Biochemist: Our starting design is an antibody Fv against a bacterial DUF4258 domain-containing protein.

The target sequence is: MRELVRTGRYVMTIHALDAMEDDELTVFDVERCFLTGRIVERQRDRARREWKYLVEGWLTDGSRAAVIAKVTRTGRLVVLTVYLGETGG

The starting design is: VH: QVQLVQSGAEVKKPGASVKVSCKVSGYSIRFFTMHWVRQAPGKGLEWMGGFSRLYGKPIYAQKFQGRVTMTEDTSTDTAYMELSSLRSEDTAVYYCATRRLGGDTGFGLDPWGRGTLVTVSS VL: QSALTQPPSASGSPGQSVTISCTGTSSDVGDYDIFSWYQQHPGKAPKLMIYEDSERPSGVPDRFSGSKSGNTASLTVSGLQAEDEADYYCSSYDDYTLKYVFGTGTKVTVL

Predicted starting complex, target first:
């Protein structure tokens, strides 16, 4: 997963781009979240031969965020959404 | 670090419901997958279910399907487990547990709350 | 459906080793089950001792070791000490169903 981020071999969905715009996040924020982050949840999709991940990590400003992404059967990384944790504080 | 603070002990009659809370202190609950595990006196650990972020809903053990509801309130960072139609065999300590933030514990559960005793008696 | 079977008890003298098995009953789960081990003293919450089949969390002594072969996980406690007397539970995480299951538990007695 991190190697795909480092080489730029990933795509954003329209939903992920909208979530980034709503939270004023850049592509660099998402990349940093992946590169500093850890997998919180992992799910196999046997029918599609894909993996889905929840990654929690740090943004460039030092705050925390989560990225939901999948790795397709062809090894392509697809960023599905991004969210922040700030609803209570 | 991150702590899980559970609600206090409860005594219920058969047929009633109970709702146990588990507050995440120090971080947003949106970064955790909260799981509920119970232990009857003198018995082993029994996973009841957990909230999946990837699925977007709770996932329940088959044994509890139809009697358990797991919810979250992200504004208070609190998870809830509600068990209905209580019977005497539901007497147990109910734990919340999740994956450690900022440490490497893989899919092991750490930390755990200290547990909530629910006693079901007539 | 899936269950993890452990021996109900195990014992050893101080300084000896004990090994606890944890065997899955479902062969359909295969090699993707991820095993963990927990220690529980009376009146206390469980404590994570082993994750990812064989890894130790920070602060767990290296005399606790885990392994896996097929559907069987093993916990070995070497150099037994009095404080190792506790109940031990295995668990597995299935990333296909997103479910955990706990083993039946083993009471370890230090003679």
């Amino acid at each position: 997963m991190r190697e795909l981020v480092r080489t730029g071999r990933y795509v954003m969905t329209i939903h992920a781009l909208d979530a980034m715009e709503d939270d004023e996040l850049t592509v660099f924020d998402v990349e940093r979240c992946f590169l500093t982050g850890r997998i919180v949840e992992r799910q196999r999709d046997r029918a599609r031969r894909e993996w889905k991940y929840l990654v929690e990590g740090w943004l460039t400003d030092g705050s925390r965020a989560a990225v939901i992404a999948k790795v397709t059967r062809t090894g392509r990384l697809v960023v599905l959404t991004v969210y922040l944790g700030e609803t209570g504080g | 670090q991150v702590q899980l603070v559970q609600s206090g002990a409860e005594v219920k009659k058969p047929g009633a419901s109970v709702k146990v809370s588990c507050k995440v202190s120090g971080y947003s609950i949106r970064f955790f997958t909260m799981h509920w595990v119970r232990q009857a006196p003198g018995k082993g650990l029994e996973w009841m279910g957990g909230f999946s972020r990837l699925y977007g809903k709770p996932i329940y053990a088959q044994k509890f399907q139809g009697r358990v509801t797991m919810t979250e309130d992200t504004s208070t960072d609190t998870a809830y487990m509600e068990l209905s139609s209580l019977r005497s065999e539901d007497t147990a300590v109910y734990y919340c547990a999740t994956r450690r933030l900022g440490g490497d514990t893989g899919f092991g559960l750490d930390p755990w709350g200290r547990g909530t005793l629910v006693t079901v008696s007539s | 459906q899936s269950a993890l079977t452990q021996p109900p008890s195990a014992s050893g003298s101080p300084g000896q080793s004990v090994t606890i098995s944890c065997t899955g009953t479902s062969s359909d789960v295969g090699d993707y089950d991820i095993f963990s081990w927990y220690q529980q003293h009376p009146g206390k919450a469980p404590k994570l001792m082993i994750y990812e089949d064989s890894e130790r969390p920070s602060g767990v002594p290296d005399r606790f070791s885990g392994s896996k072969s097929g559907n069987t996980a093993s916990l070995t406690v070497s150099g037994l000490q009095a404080e190792d007397e506790a109940d031990y539970y295995c668990s597995s995480y299935d990333d296909y169903t997103l479910k955990y299951v706990f083993g039946t538990g083993t009471k370890v007695t230090v003679l």

How does it sit?

Structural biologist: The structures and binding effects here are all computed, not measured. Numbering is sequential along each chain; H: and L: mark the binder's heavy and light chains, and target residues have no prefix.

The heavy loops lie across the target's strands, with H:L54 against E41 to Q43, K52 to L54 and I68, and H:F31 around R64 and Y83. The light chain meets a basic patch of R42, R44 and R46.

Biochemist: The first round is H:R99N. The arginine rests on V40 and hydrogen-bonds to the I39 and V40 backbone. Is it an upgrade?

Structural biologist: Yes, a predicted upgrade, and it becomes the incumbent, the design we build on. Asparagine keeps only the V40 backbone bond. A compact polar group may fit this strand more easily than a long, charged one.

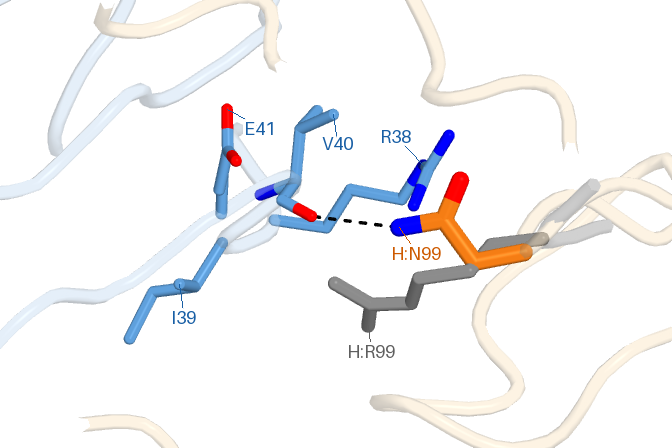
H:R99N beside R38 to E41, with the old side chain gray, the new one orange and target residues blue. Here and below, any dashes link polar atoms that lie close in one sampled model; the description keeps to bonds found in a majority of the models.

Biochemist: H:Y55 leans on Q43 and hydrogen-bonds to it. Does H:Y55E do anything to binding?

Structural biologist: Yes, it strengthens predicted binding and joins the incumbent. Glutamate keeps the hydrogen bond, suggesting the ring is dispensable. The nearby K52 may also favor its negative charge.

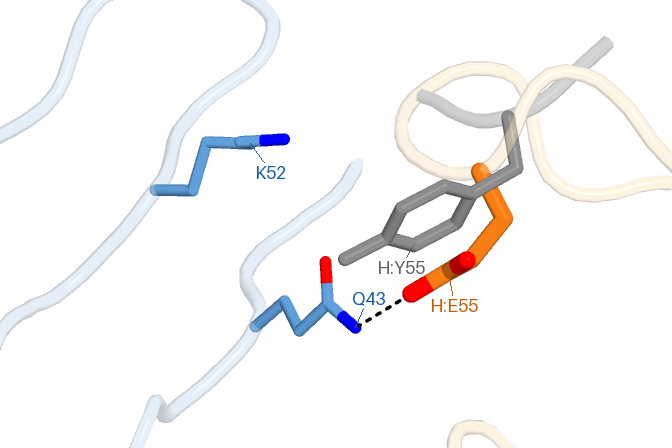
H:Y55E with Q43 and K52.

Biochemist: H:T33 touches E41. Could H:T33I boost binding?

Structural biologist: No, modelled binding stays level, so threonine remains. Isoleucine reaches V40 as well, but H:Y27 loses E56 and H:L101 loses R38, perhaps cancelling the gain.

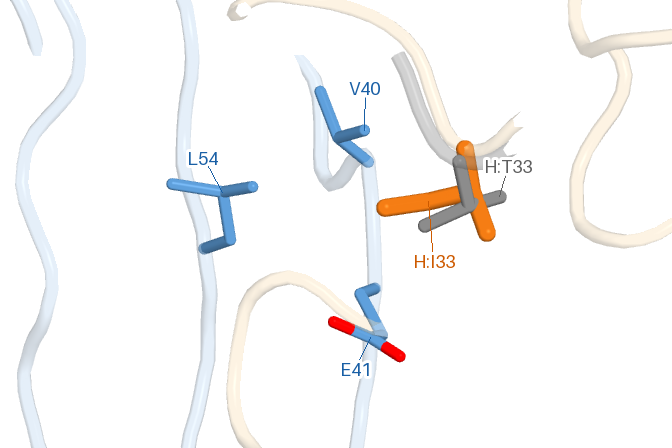
H:T33I with the target's V40, E41 and L54.

Biochemist: H:F107 lies against E41 and R42. Does H:F107E make the binder stickier?

Structural biologist: No, it is predicted to be less sticky, and is dropped. Glutamate finds no lasting contact. The ring probably covers the hydrocarbon parts of those charged residues, a job that suits a carboxylate poorly.

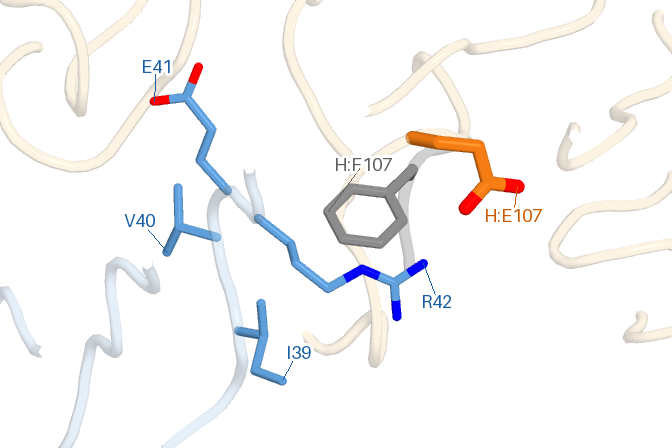
H:F107E beside I39 to R42.

Biochemist: L:Y96 rests against R46. Is L:Y96D an upgrade?

Structural biologist: No, more of a sidegrade in the predictions, so the incumbent stands. Aspartate touches R44 and forms a salt bridge with R46, but neighboring L:D95 loses its bridge to R44. That looks like a trade.

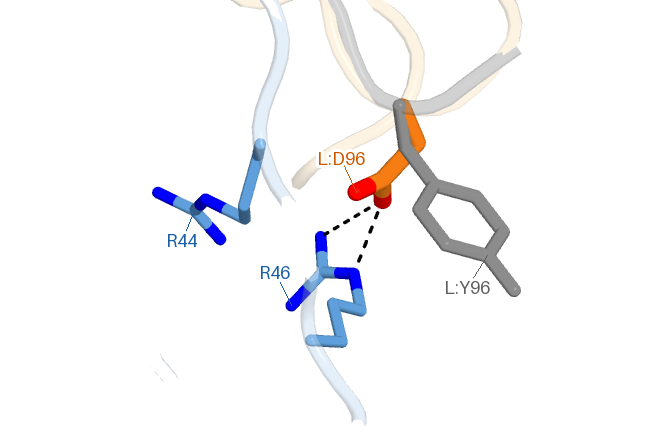
L:Y96D with R44 and R46.

Biochemist: H:M34 has no stable contact with the target. Does H:M34I affect binding at all?

Structural biologist: Not really, it is computed to be neutral and is not kept. Isoleucine also stays off the target, which may be why, although H:Y27 loses contacts with E56 and R64.

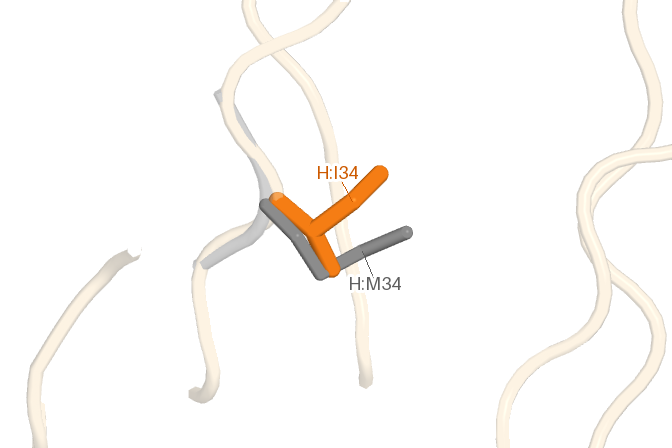
H:M34I, with no target residue close enough to draw.

Biochemist: L:L98 sits against Q43. Could L:L98E boost binding?

Structural biologist: No, expected binding falls sharply, so leucine stays. Glutamate hydrogen-bonds to Q43 but also presses against E41, and the like charges probably repel.

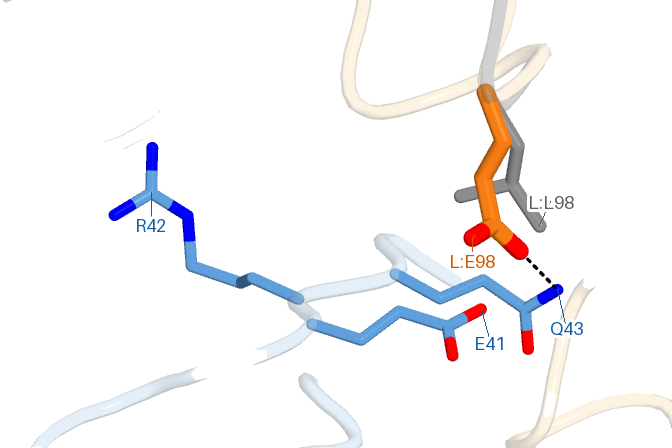
L:L98E with E41, R42 and Q43.

Biochemist: Does L:L98Q, replacing that same leucine against Q43, make the binder stickier?

Structural biologist: No, less sticky by prediction, and leucine stays again. Glutamine hydrogen-bonds to E41 and Q43 yet still loses, though less than glutamate. I infer that this spot prefers a nonpolar side chain, with negative charge an added penalty.

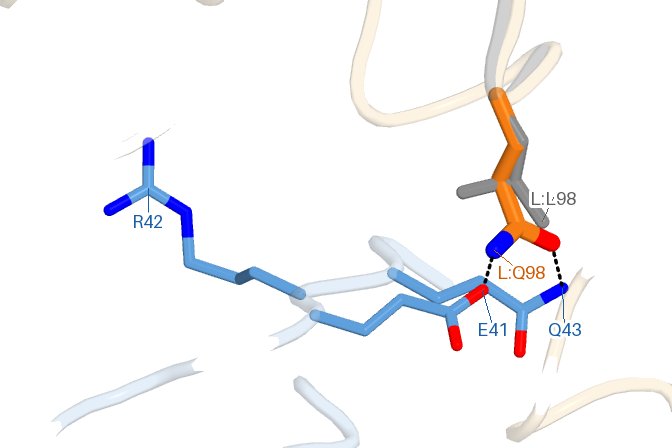
L:L98Q with E41, R42 and Q43.

Biochemist: L:Y32 contacts R44 and W51. How does L:Y32R change affinity?

Structural biologist: Predicted affinity is about unchanged, and the incumbent holds. Arginine keeps the W51 contact but brings positive charge near R42 and R44. The contacts don't explain why that is tolerated.

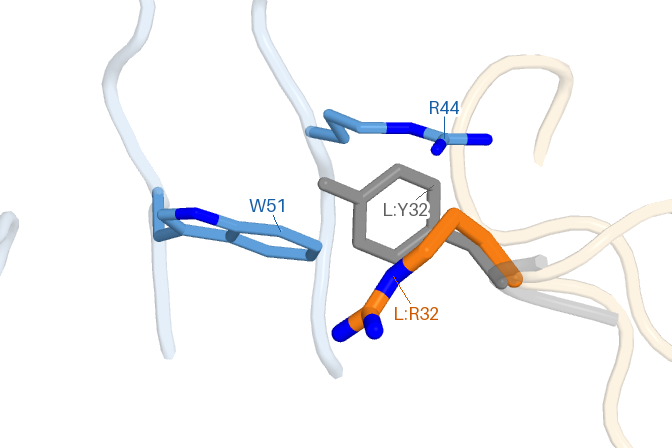
L:Y32R with R44 and W51.

Biochemist: H:N99 hydrogen-bonds to the V40 backbone. Is H:N99G an upgrade?

Structural biologist: No, a computed downgrade, so asparagine remains. Glycine loses the bond and only grazes V40. Taken with the arginine result, this suggests the position needs something compact that can still hydrogen-bond.

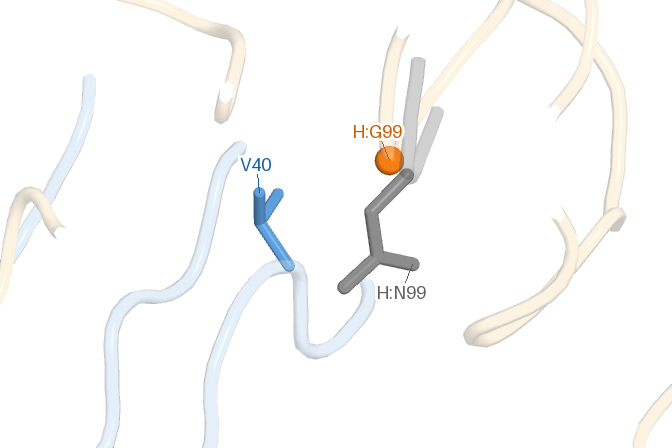
H:N99G with V40.

Biochemist: H:F31 nestles among E56, R64 to A66 and Y83 to G85. Does H:F31W do anything to binding?

Structural biologist: Yes, it weakens modelled binding and is discarded. Tryptophan loses Y83 and L84, while H:Y27 and H:S28 lose hydrogen bonds to E56 and G85. The larger ring may push the loop out of place.

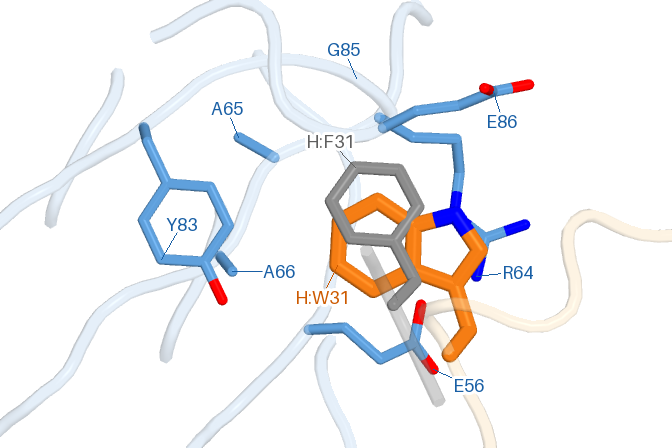
H:F31W with E56, R64 to A66, Y83 and G85.

Biochemist: This round combines H:L54E, H:L101M, H:G102Y and L:Y96W. H:L54 has its broad contact across the strands and a backbone bond to E41. H:L101 touches R38, V40 and E56, H:G102 brushes R38, and L:Y96 meets R46. Could the set boost binding?

Structural biologist: No, predicted binding drops steeply, and none is kept. The variant cannot be placed reliably on the target, so its contacts are unknown. Burying a charge at H:54 beside E41 is a plausible cause, but no edit is isolated.

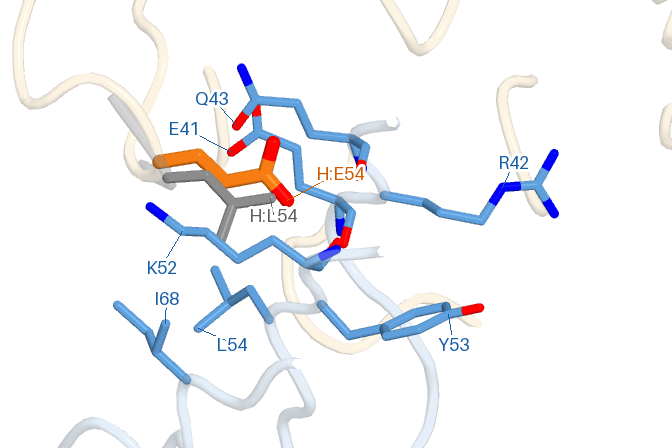
H:L54E, with the variant laid onto the earlier design's pose, among the target's E41 to Q43, K52 to L54 and I68.

Biochemist: Next come H:G102P, L:I34V, L:D95G and L:Y96D together. H:G102 and L:I34 skim R38 and R42 respectively, L:D95 forms salt bridges with R42 and R44, and L:Y96 touches R46. Is the binder stickier?

Structural biologist: No, about equally sticky as modelled, so the incumbent stays. Proline makes no lasting contact, and valine still skims R42. L:G95 loses the salt bridges but keeps a backbone bond to R44, while L:D96 bridges R44 and R46. The relocated charge may compensate.

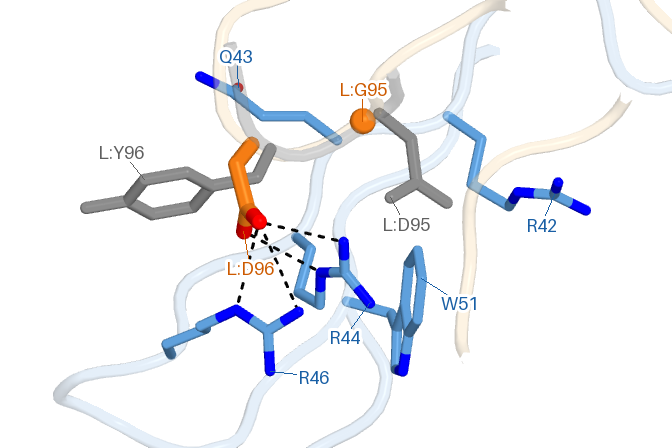
L:D95G and L:Y96D with R42 to R44, R46 and W51.

Biochemist: Now take H:F31L, H:R100I, L:Y96D and L:Y100W. H:F31 occupies its patch around R64 and Y83, H:R100 grazes R38, L:Y96 rests on R46, and L:Y100 has no regular target partner. How do they change affinity?

Structural biologist: They raise predicted affinity, and all enter the incumbent. Leucine keeps E56, R64, A65 and G85, and aspartate forms a salt bridge with R46. H:I100 still only grazes R38, and L:W100 stays off the target. Removing positive charge near R38 might help, but the credit cannot be assigned, and L:Y96D alone was neutral.

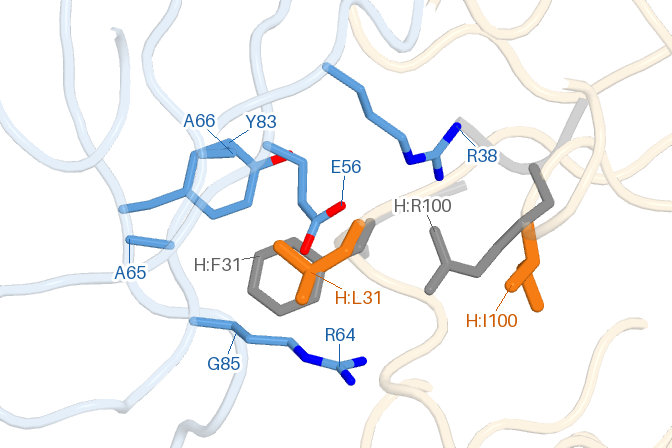
H:F31L and H:R100I with R38, E56, R64 to A66, Y83 and G85.

Biochemist: L:D95 now has a salt bridge to R42, a backbone bond to R44 and contact with W51. Is L:D95Q an upgrade?

Structural biologist: No, a predicted sidegrade, so aspartate stays. Glutamine hydrogen-bonds to R42 and preserves the other contacts, suggesting the charge is not essential here.

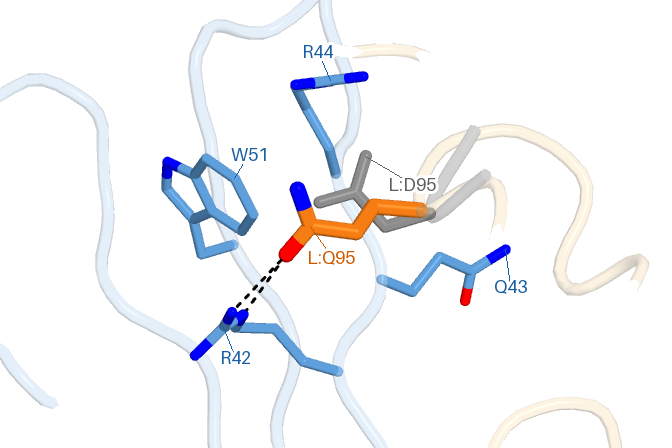
L:D95Q with R42 to R44 and W51.

Biochemist: Which design comes out best overall?

Structural biologist: The one carrying H:F31L, H:Y55E, H:R99N, H:R100I, L:Y96D and L:Y100W. Its predicted binding is far better than the starting design's, with moderate confidence in the modelled interface.

Its sequence is: VH: QVQLVQSGAEVKKPGASVKVSCKVSGYSIRLFTMHWVRQAPGKGLEWMGGFSRLEGKPIYAQKFQGRVTMTEDTSTDTAYMELSSLRSEDTAVYYCATNILGGDTGFGLDPWGRGTLVTVSS VL: QSALTQPPSASGSPGQSVTISCTGTSSDVGDYDIFSWYQQHPGKAPKLMIYEDSERPSGVPDRFSGSKSGNTASLTVSGLQAEDEADYYCSSYDDDTLKWVFGTGTKVTVL

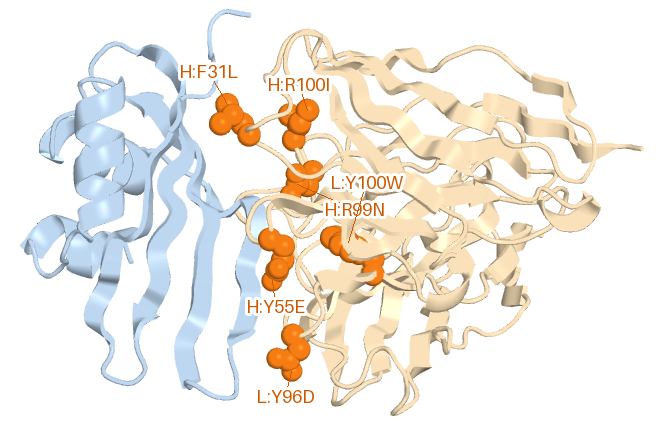
The final complex, with the target pale blue, the binder pale orange and side chains that differ from the start as orange spheres.

Biochemist: So what does this target want from a binder?

Structural biologist: The predictions favor hydrogen bonds along the strand from R38 to R44, flanked by nonpolar side chains. That means a compact polar residue at H:99, glutamate at H:55, and hydrophobic residues at H:107, L:98 and probably H:54, with H:S52 to H:L54 bonding to E41.

On one side, H:Y27 to H:L31 hold the region around E56, R64 and Y83 to G85, where H:31 accommodates leucine or phenylalanine. On the other, light-chain aspartates meet R42 and R46, though adding or removing an acid there changes little by itself.

The predictions argue against tryptophan at H:31, glycine at H:99, and polar replacements for the hydrophobic residues around E41, especially acidic ones.